Biochemist: The target is Doc, the death on curing toxin, from a hydrothermal vent metagenome. Its sequence, possibly just one domain, is: MKKYIVEILDNAIVEIENITDYIAEDSVTNALNWYEDITEKIRSLDSMPERCPIADENPYFDFEVHCLLVSDYRVLYRINGNKVEILHIKHPRMNR

The starting design is an 85-residue minibinder: EEEEEEEEEEEEEVRENLSAFVRIFERLEGGEVTREEVEELFRNGIFARMRRSLLPRFNDPLGRILVRLVQRAERELEEVLEEEQ

Where do they meet?

Structural biologist: On a largely helical face of the target. Binder helix 4 lays L62, I65, L66 and L69 against a patch formed by target I13, I16, T20, A31, L32 and Y35, while binder R68 pairs with target E17 and D21. Binder helix 1 runs past target T29, L32 and N33. Every structure and binding outcome here is computed, and none is measured.

Biochemist: With that design as the template, what happens to a mutant carrying L18K and E29D in helix 1?

Structural biologist: It is disfavored by the calculation. In the template, binder L18 grazes target L32, and binder E29 hydrogen-bonds to target T29. The mutant has no reliable placement on the target. A shorter aspartate might miss that bond, or lysine might suit the leucine's surroundings poorly, but the two effects cannot be separated. Neither substitution is kept.

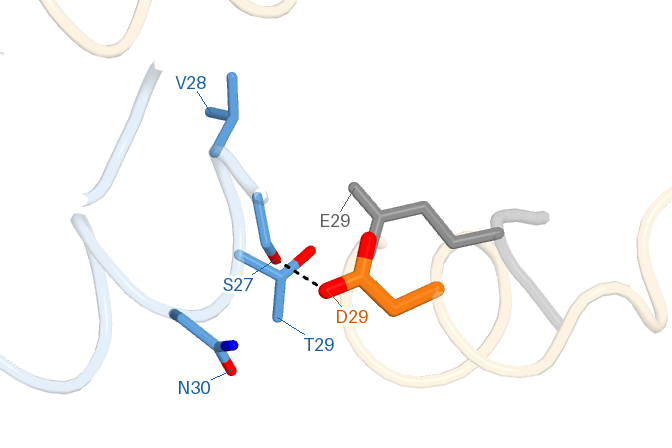
E29D beside target S27, V28, T29 and N30, with the old side chain gray, the new one orange and target residues blue. Throughout, dashed lines are the polar contacts of just the one model drawn; the text counts only contacts that most of the models share.

Biochemist: What about I65Q, in helix 4?

Structural biologist: That is predicted to weaken binding. Binder I65 nestles among target I16, E17, T20 and Y35, and with glutamine the docking becomes uncertain. A polar amide is probably a poor replacement for branched hydrocarbon there, so isoleucine stays.

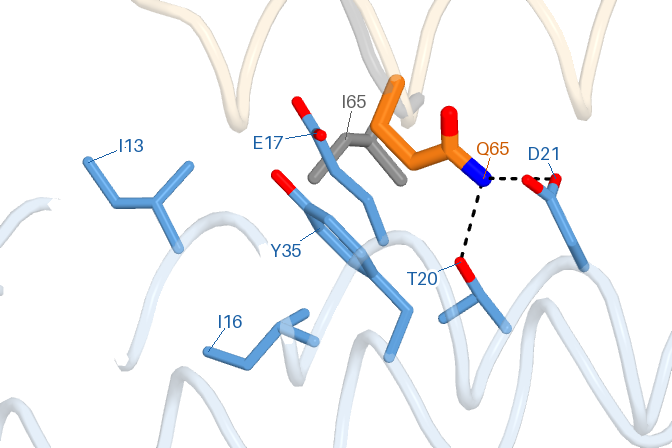
I65Q with target I13, I16, E17, T20, D21 and Y35.

Biochemist: And F25S, in helix 1?

Structural biologist: Predicted binding is essentially unchanged. Phenylalanine and serine both just brush target T29, although binder R68 gains contact with target E17. The aromatic ring seems to contribute little. The template remains as it is.

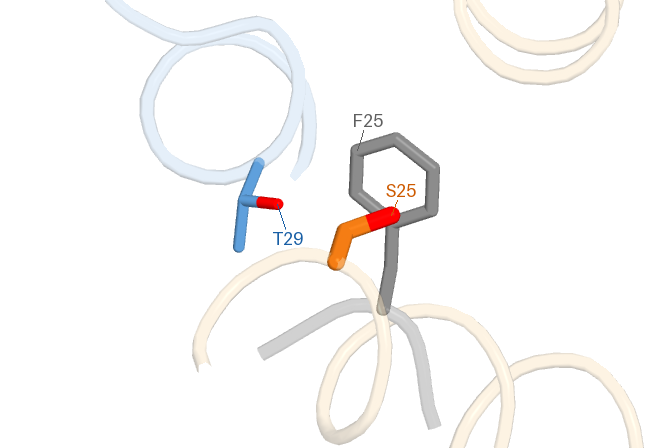
F25S near target T29.

Biochemist: How does I65R fare?

Structural biologist: The calculation strongly disfavors it. The isoleucine's snug fit gives way to a complex that cannot be modelled with confidence. Target E17 and D21 might look inviting for arginine, but this position also faces target I16 and Y35, where a long, charged side chain is probably hard to bury.

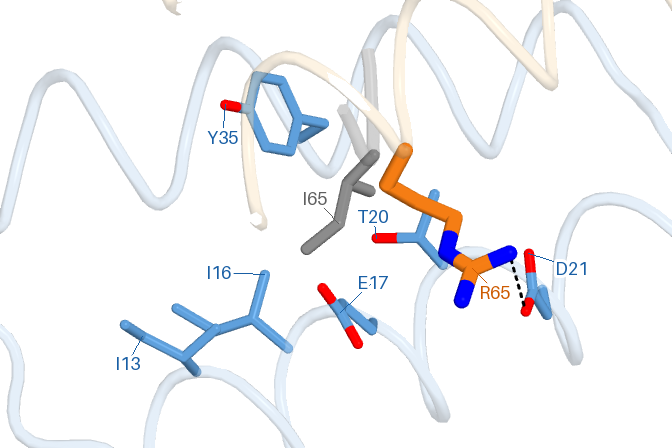
I65R with target I13, I16, E17, T20, D21 and Y35.

Biochemist: What does L69M do in helix 4?

Structural biologist: It is predicted to weaken binding. Binder L69 touches target T20, A31 and L32, whereas methionine keeps T20 and L32 but loses A31. New contacts appear elsewhere, from binder F25, L62 and R68 to target V28, I8 and E17 respectively, yet they do not compensate. Leucine's branched shape probably fills this spot better, and it stays.

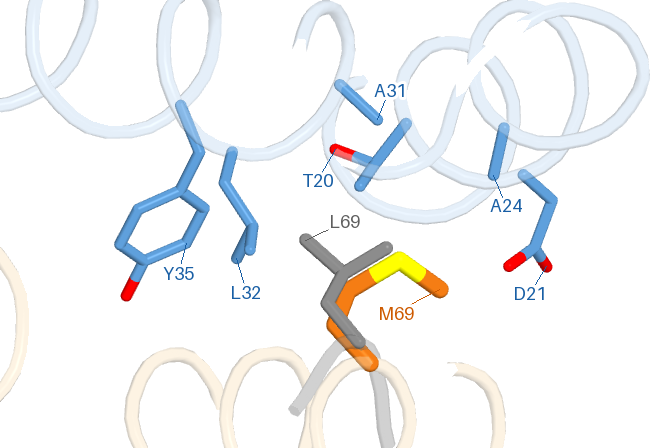
L69M with target T20, D21, A24, A31, L32 and Y35.

Biochemist: How about F25L?

Structural biologist: This substitution is favored by the calculation. Leucine settles against target T29, which phenylalanine only skims. Since serine makes no difference here, a plausible reading is that a medium aliphatic side chain fits where neither a flat ring nor a small polar group engages. This mutant becomes the template.

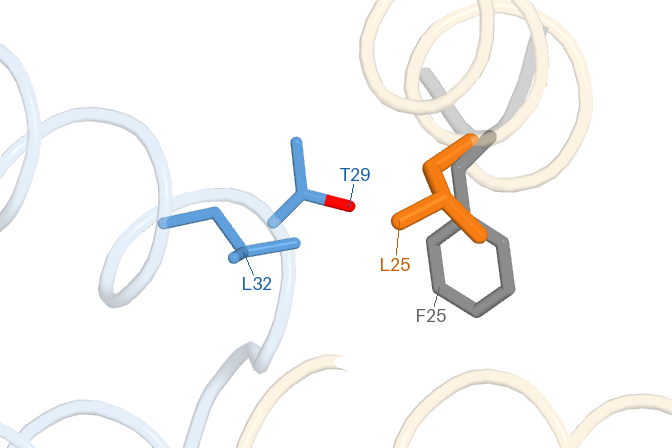
F25L beside target T29 and L32.

Biochemist: What comes of L62F and I65F together?

Structural biologist: They are predicted to weaken binding sharply. Binder L62 normally lies among target I13, I16, Y35 and T39, with its backbone hydrogen-bonded to Y35, and binder I65 meets the same tyrosine. With both phenylalanines, no dependable arrangement emerges. The rings may crowd the patch despite being hydrophobic, though neither can be blamed individually. Both are dropped.

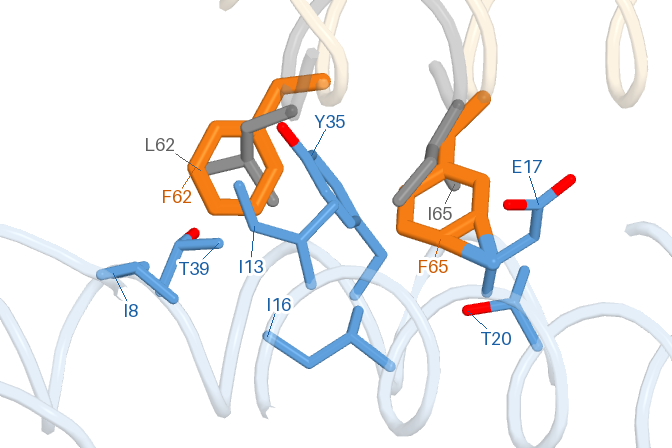
L62F and I65F with target I8, I13, I16, E17, T20, Y35 and T39.

Biochemist: And V70I, in helix 4?

Structural biologist: The calculation is indifferent to it. Binder V70 has only a glancing contact with target L32, and isoleucine makes no consistent contact at all. The extra carbon apparently finds nothing to fill, so valine remains.

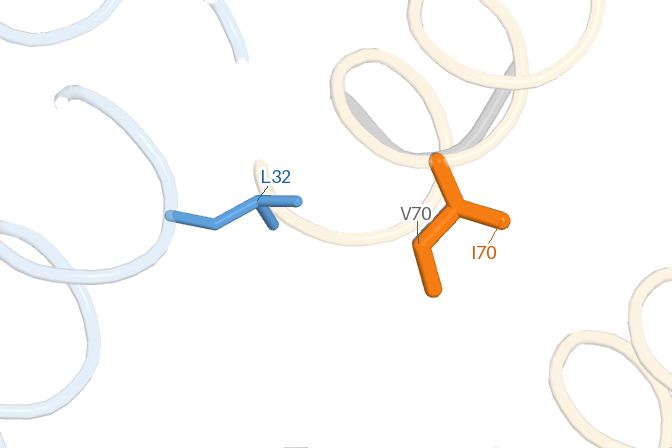
V70I near target L32.

Biochemist: What is the outcome for L62D?

Structural biologist: It is heavily disfavored by the calculation. The leucine that sits among target I13, I16, Y35 and T39 is gone, and the binder's position becomes doubtful. Aspartate would offer less nonpolar surface and have to shed water from its charge, a cost that target R43 nearby apparently cannot offset. The template keeps L62.

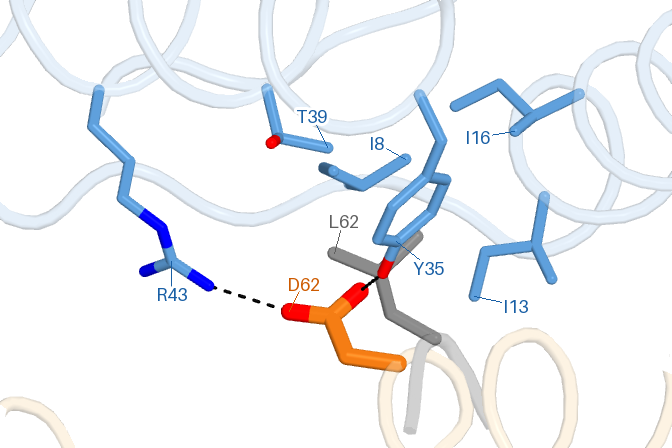
L62D with target I8, I13, I16, Y35, T39 and R43.

Biochemist: Does the charge reversal R23E in helix 1 matter?

Structural biologist: Predicted binding stays about level. Neither arginine nor glutamate at this binder position makes lasting contact with the target, which probably explains the tolerance. The substitution is not carried forward.

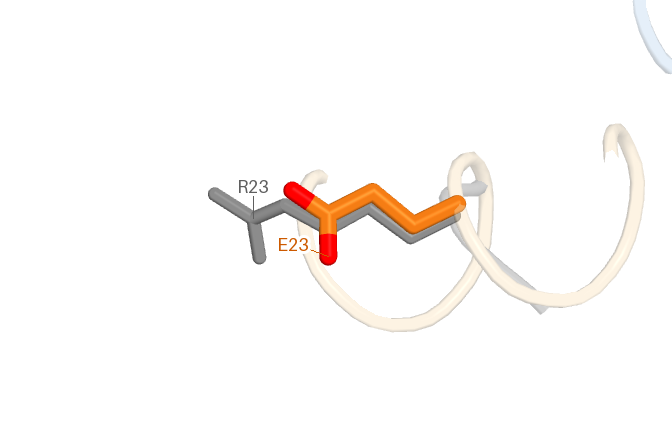
R23E, with no target residue close enough to be drawn.

Biochemist: What about V22M with E26G, also in helix 1?

Structural biologist: The pair is neutral in the calculation. Methionine keeps the valine's contact with target L32 and extends to target N33. Glycine gives up the glutamate's hydrogen bond to N33 and only grazes target T29. A gain and a loss may cancel, or both may be minor. The template is unchanged.

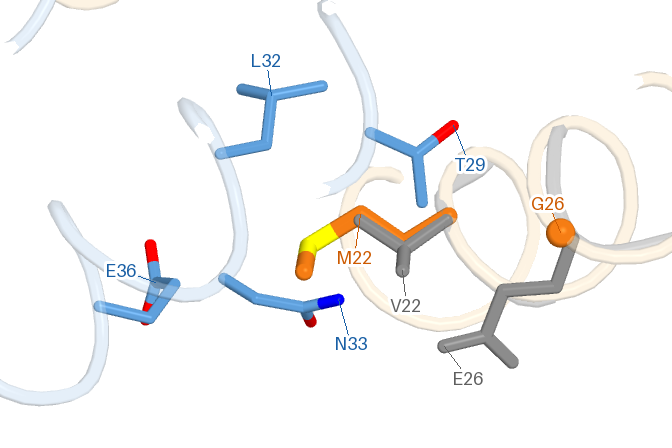
V22M and E26G with target T29, L32, N33 and E36.

Biochemist: And E78L, farther along helix 4?

Structural biologist: It leaves predicted binding much the same. This binder position has no steady partner on the target with either side chain, so the added hydrophobic surface presumably goes unused. Glutamate stays.

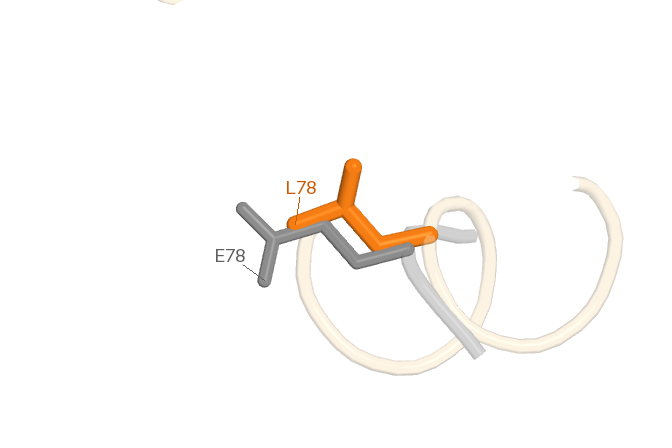
E78L, with no target residue near enough to show.

Biochemist: How does I65E turn out?

Structural biologist: It is predicted to weaken binding severely. Where isoleucine rests against target E17, T20 and Y35, glutamate yields no trustworthy complex. It would bring a charge into the nonpolar patch, close to the like charges of target E17 and D21. With glutamine and arginine also disfavored, the position seems to need hydrocarbon, and I65 is retained.

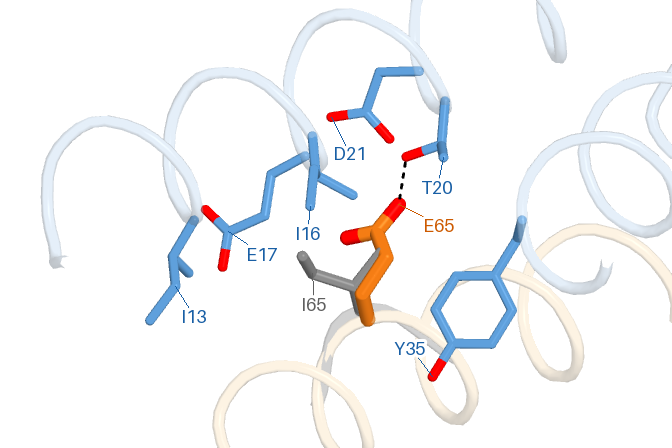
I65E with target I13, I16, E17, T20, D21 and Y35.

Biochemist: What does A73G do in helix 4?

Structural biologist: The calculation favors it. Binder A73 presses against target V28, while glycine hardly reaches it, and binder L25 and E29 also lose their packing against target T29. The contacts do not explain the improvement, especially as glycine usually destabilizes a helix. This mutant, carrying F25L and A73G, is the new template.

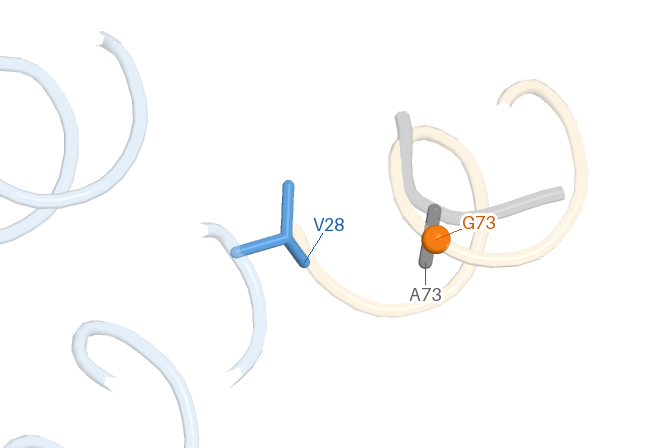
A73G beside target V28.

Biochemist: And P61I, in the same helix?

Structural biologist: That one is strongly disfavored by the calculation. Binder P61 only lightly touches target I13, yet isoleucine leaves the whole placement uncertain. So faint a contact hardly accounts for that. Proline may instead shape the start of the helix and position the neighboring L62. It stays.

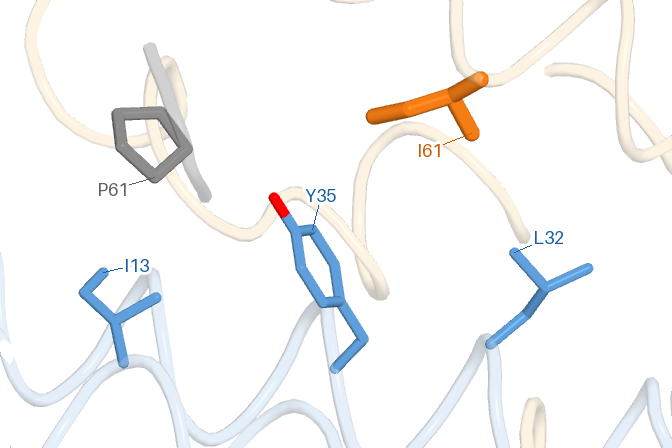
P61I, laid onto the template's pose, with target I13, L32 and Y35.

Biochemist: What happens with V22K and E26S?

Structural biologist: Together they are predicted to strengthen binding. Like valine, lysine lies against target L32, but it also reaches target E36, forming a salt bridge, and hydrogen-bonds to target N33. At binder position 26, glutamate's packing against target T29 gives way to a backbone hydrogen bond. Binder L25 now meets target V28, and binder E29 gains contact with target S27 and a hydrogen bond to the V28 backbone, while binder E76 loses touch with V28.

Lysine plausibly suits this spot because its hydrocarbon stem covers the leucine while its charged tip finds polar partners. Neither substitution appears alone, however, so the credit is shared and both are kept.

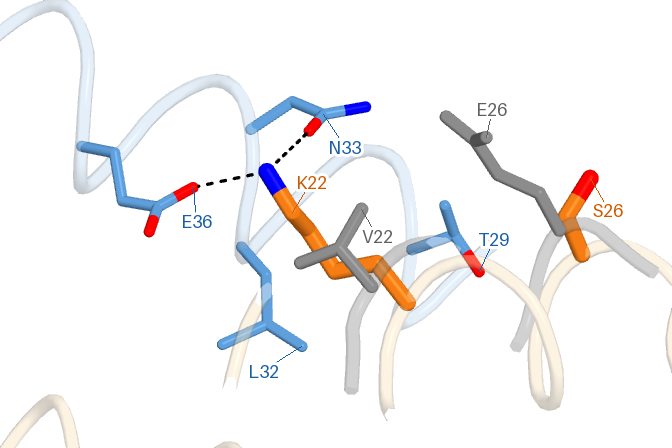
V22K and E26S with target T29, L32, N33 and E36.

Biochemist: Which design comes out best overall?

Structural biologist: That mutant, with V22K, F25L, E26S and A73G. The calculation favors it over the start by a wide margin and models its interface confidently. Its sequence is: EEEEEEEEEEEEEVRENLSAFKRILSRLEGGEVTREEVEELFRNGIFARMRRSLLPRFNDPLGRILVRLVQRGERELEEVLEEEQ

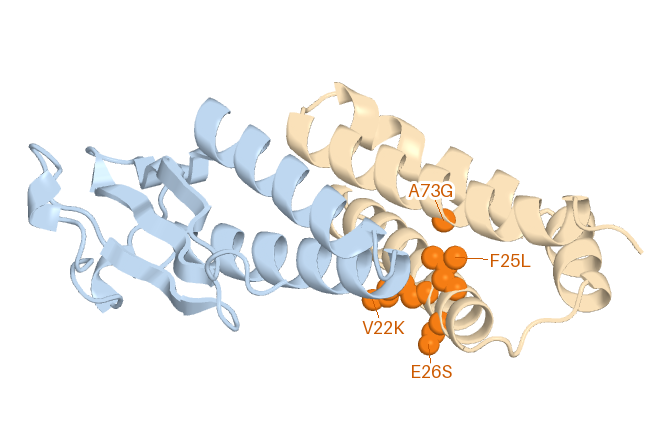
The final complex, with the target pale blue, the binder pale orange and side chains that differ from the start as orange spheres.

Biochemist: So what does this target want from a binder?

Structural biologist: The predictions favor a core of branched aliphatic side chains on binder helix 4: L62, I65 and L69 against the patch around target I16, T20, L32 and Y35, with P61 preserved just before them. Binder F21, L66, R68 and R72 also contact the target, R68 through salt bridges to E17 and D21, though substitutions there are untested.

Along binder helix 1, they favor leucine at 25, near target V28 and T29, and the combination of K22 and S26, which engages target T29, L32, N33 and E36. Binder E29 keeps its hydrogen bonds around target S27 to T29. Glycine at binder position 73 is favored for unclear reasons, while the substitutions at 23, 70 and 78 make little difference.

On these predictions, avoid aspartate at binder position 62, polar or charged side chains at 65, phenylalanines at both together, methionine at 69, isoleucine at 61, and the pairing of L18K with E29D.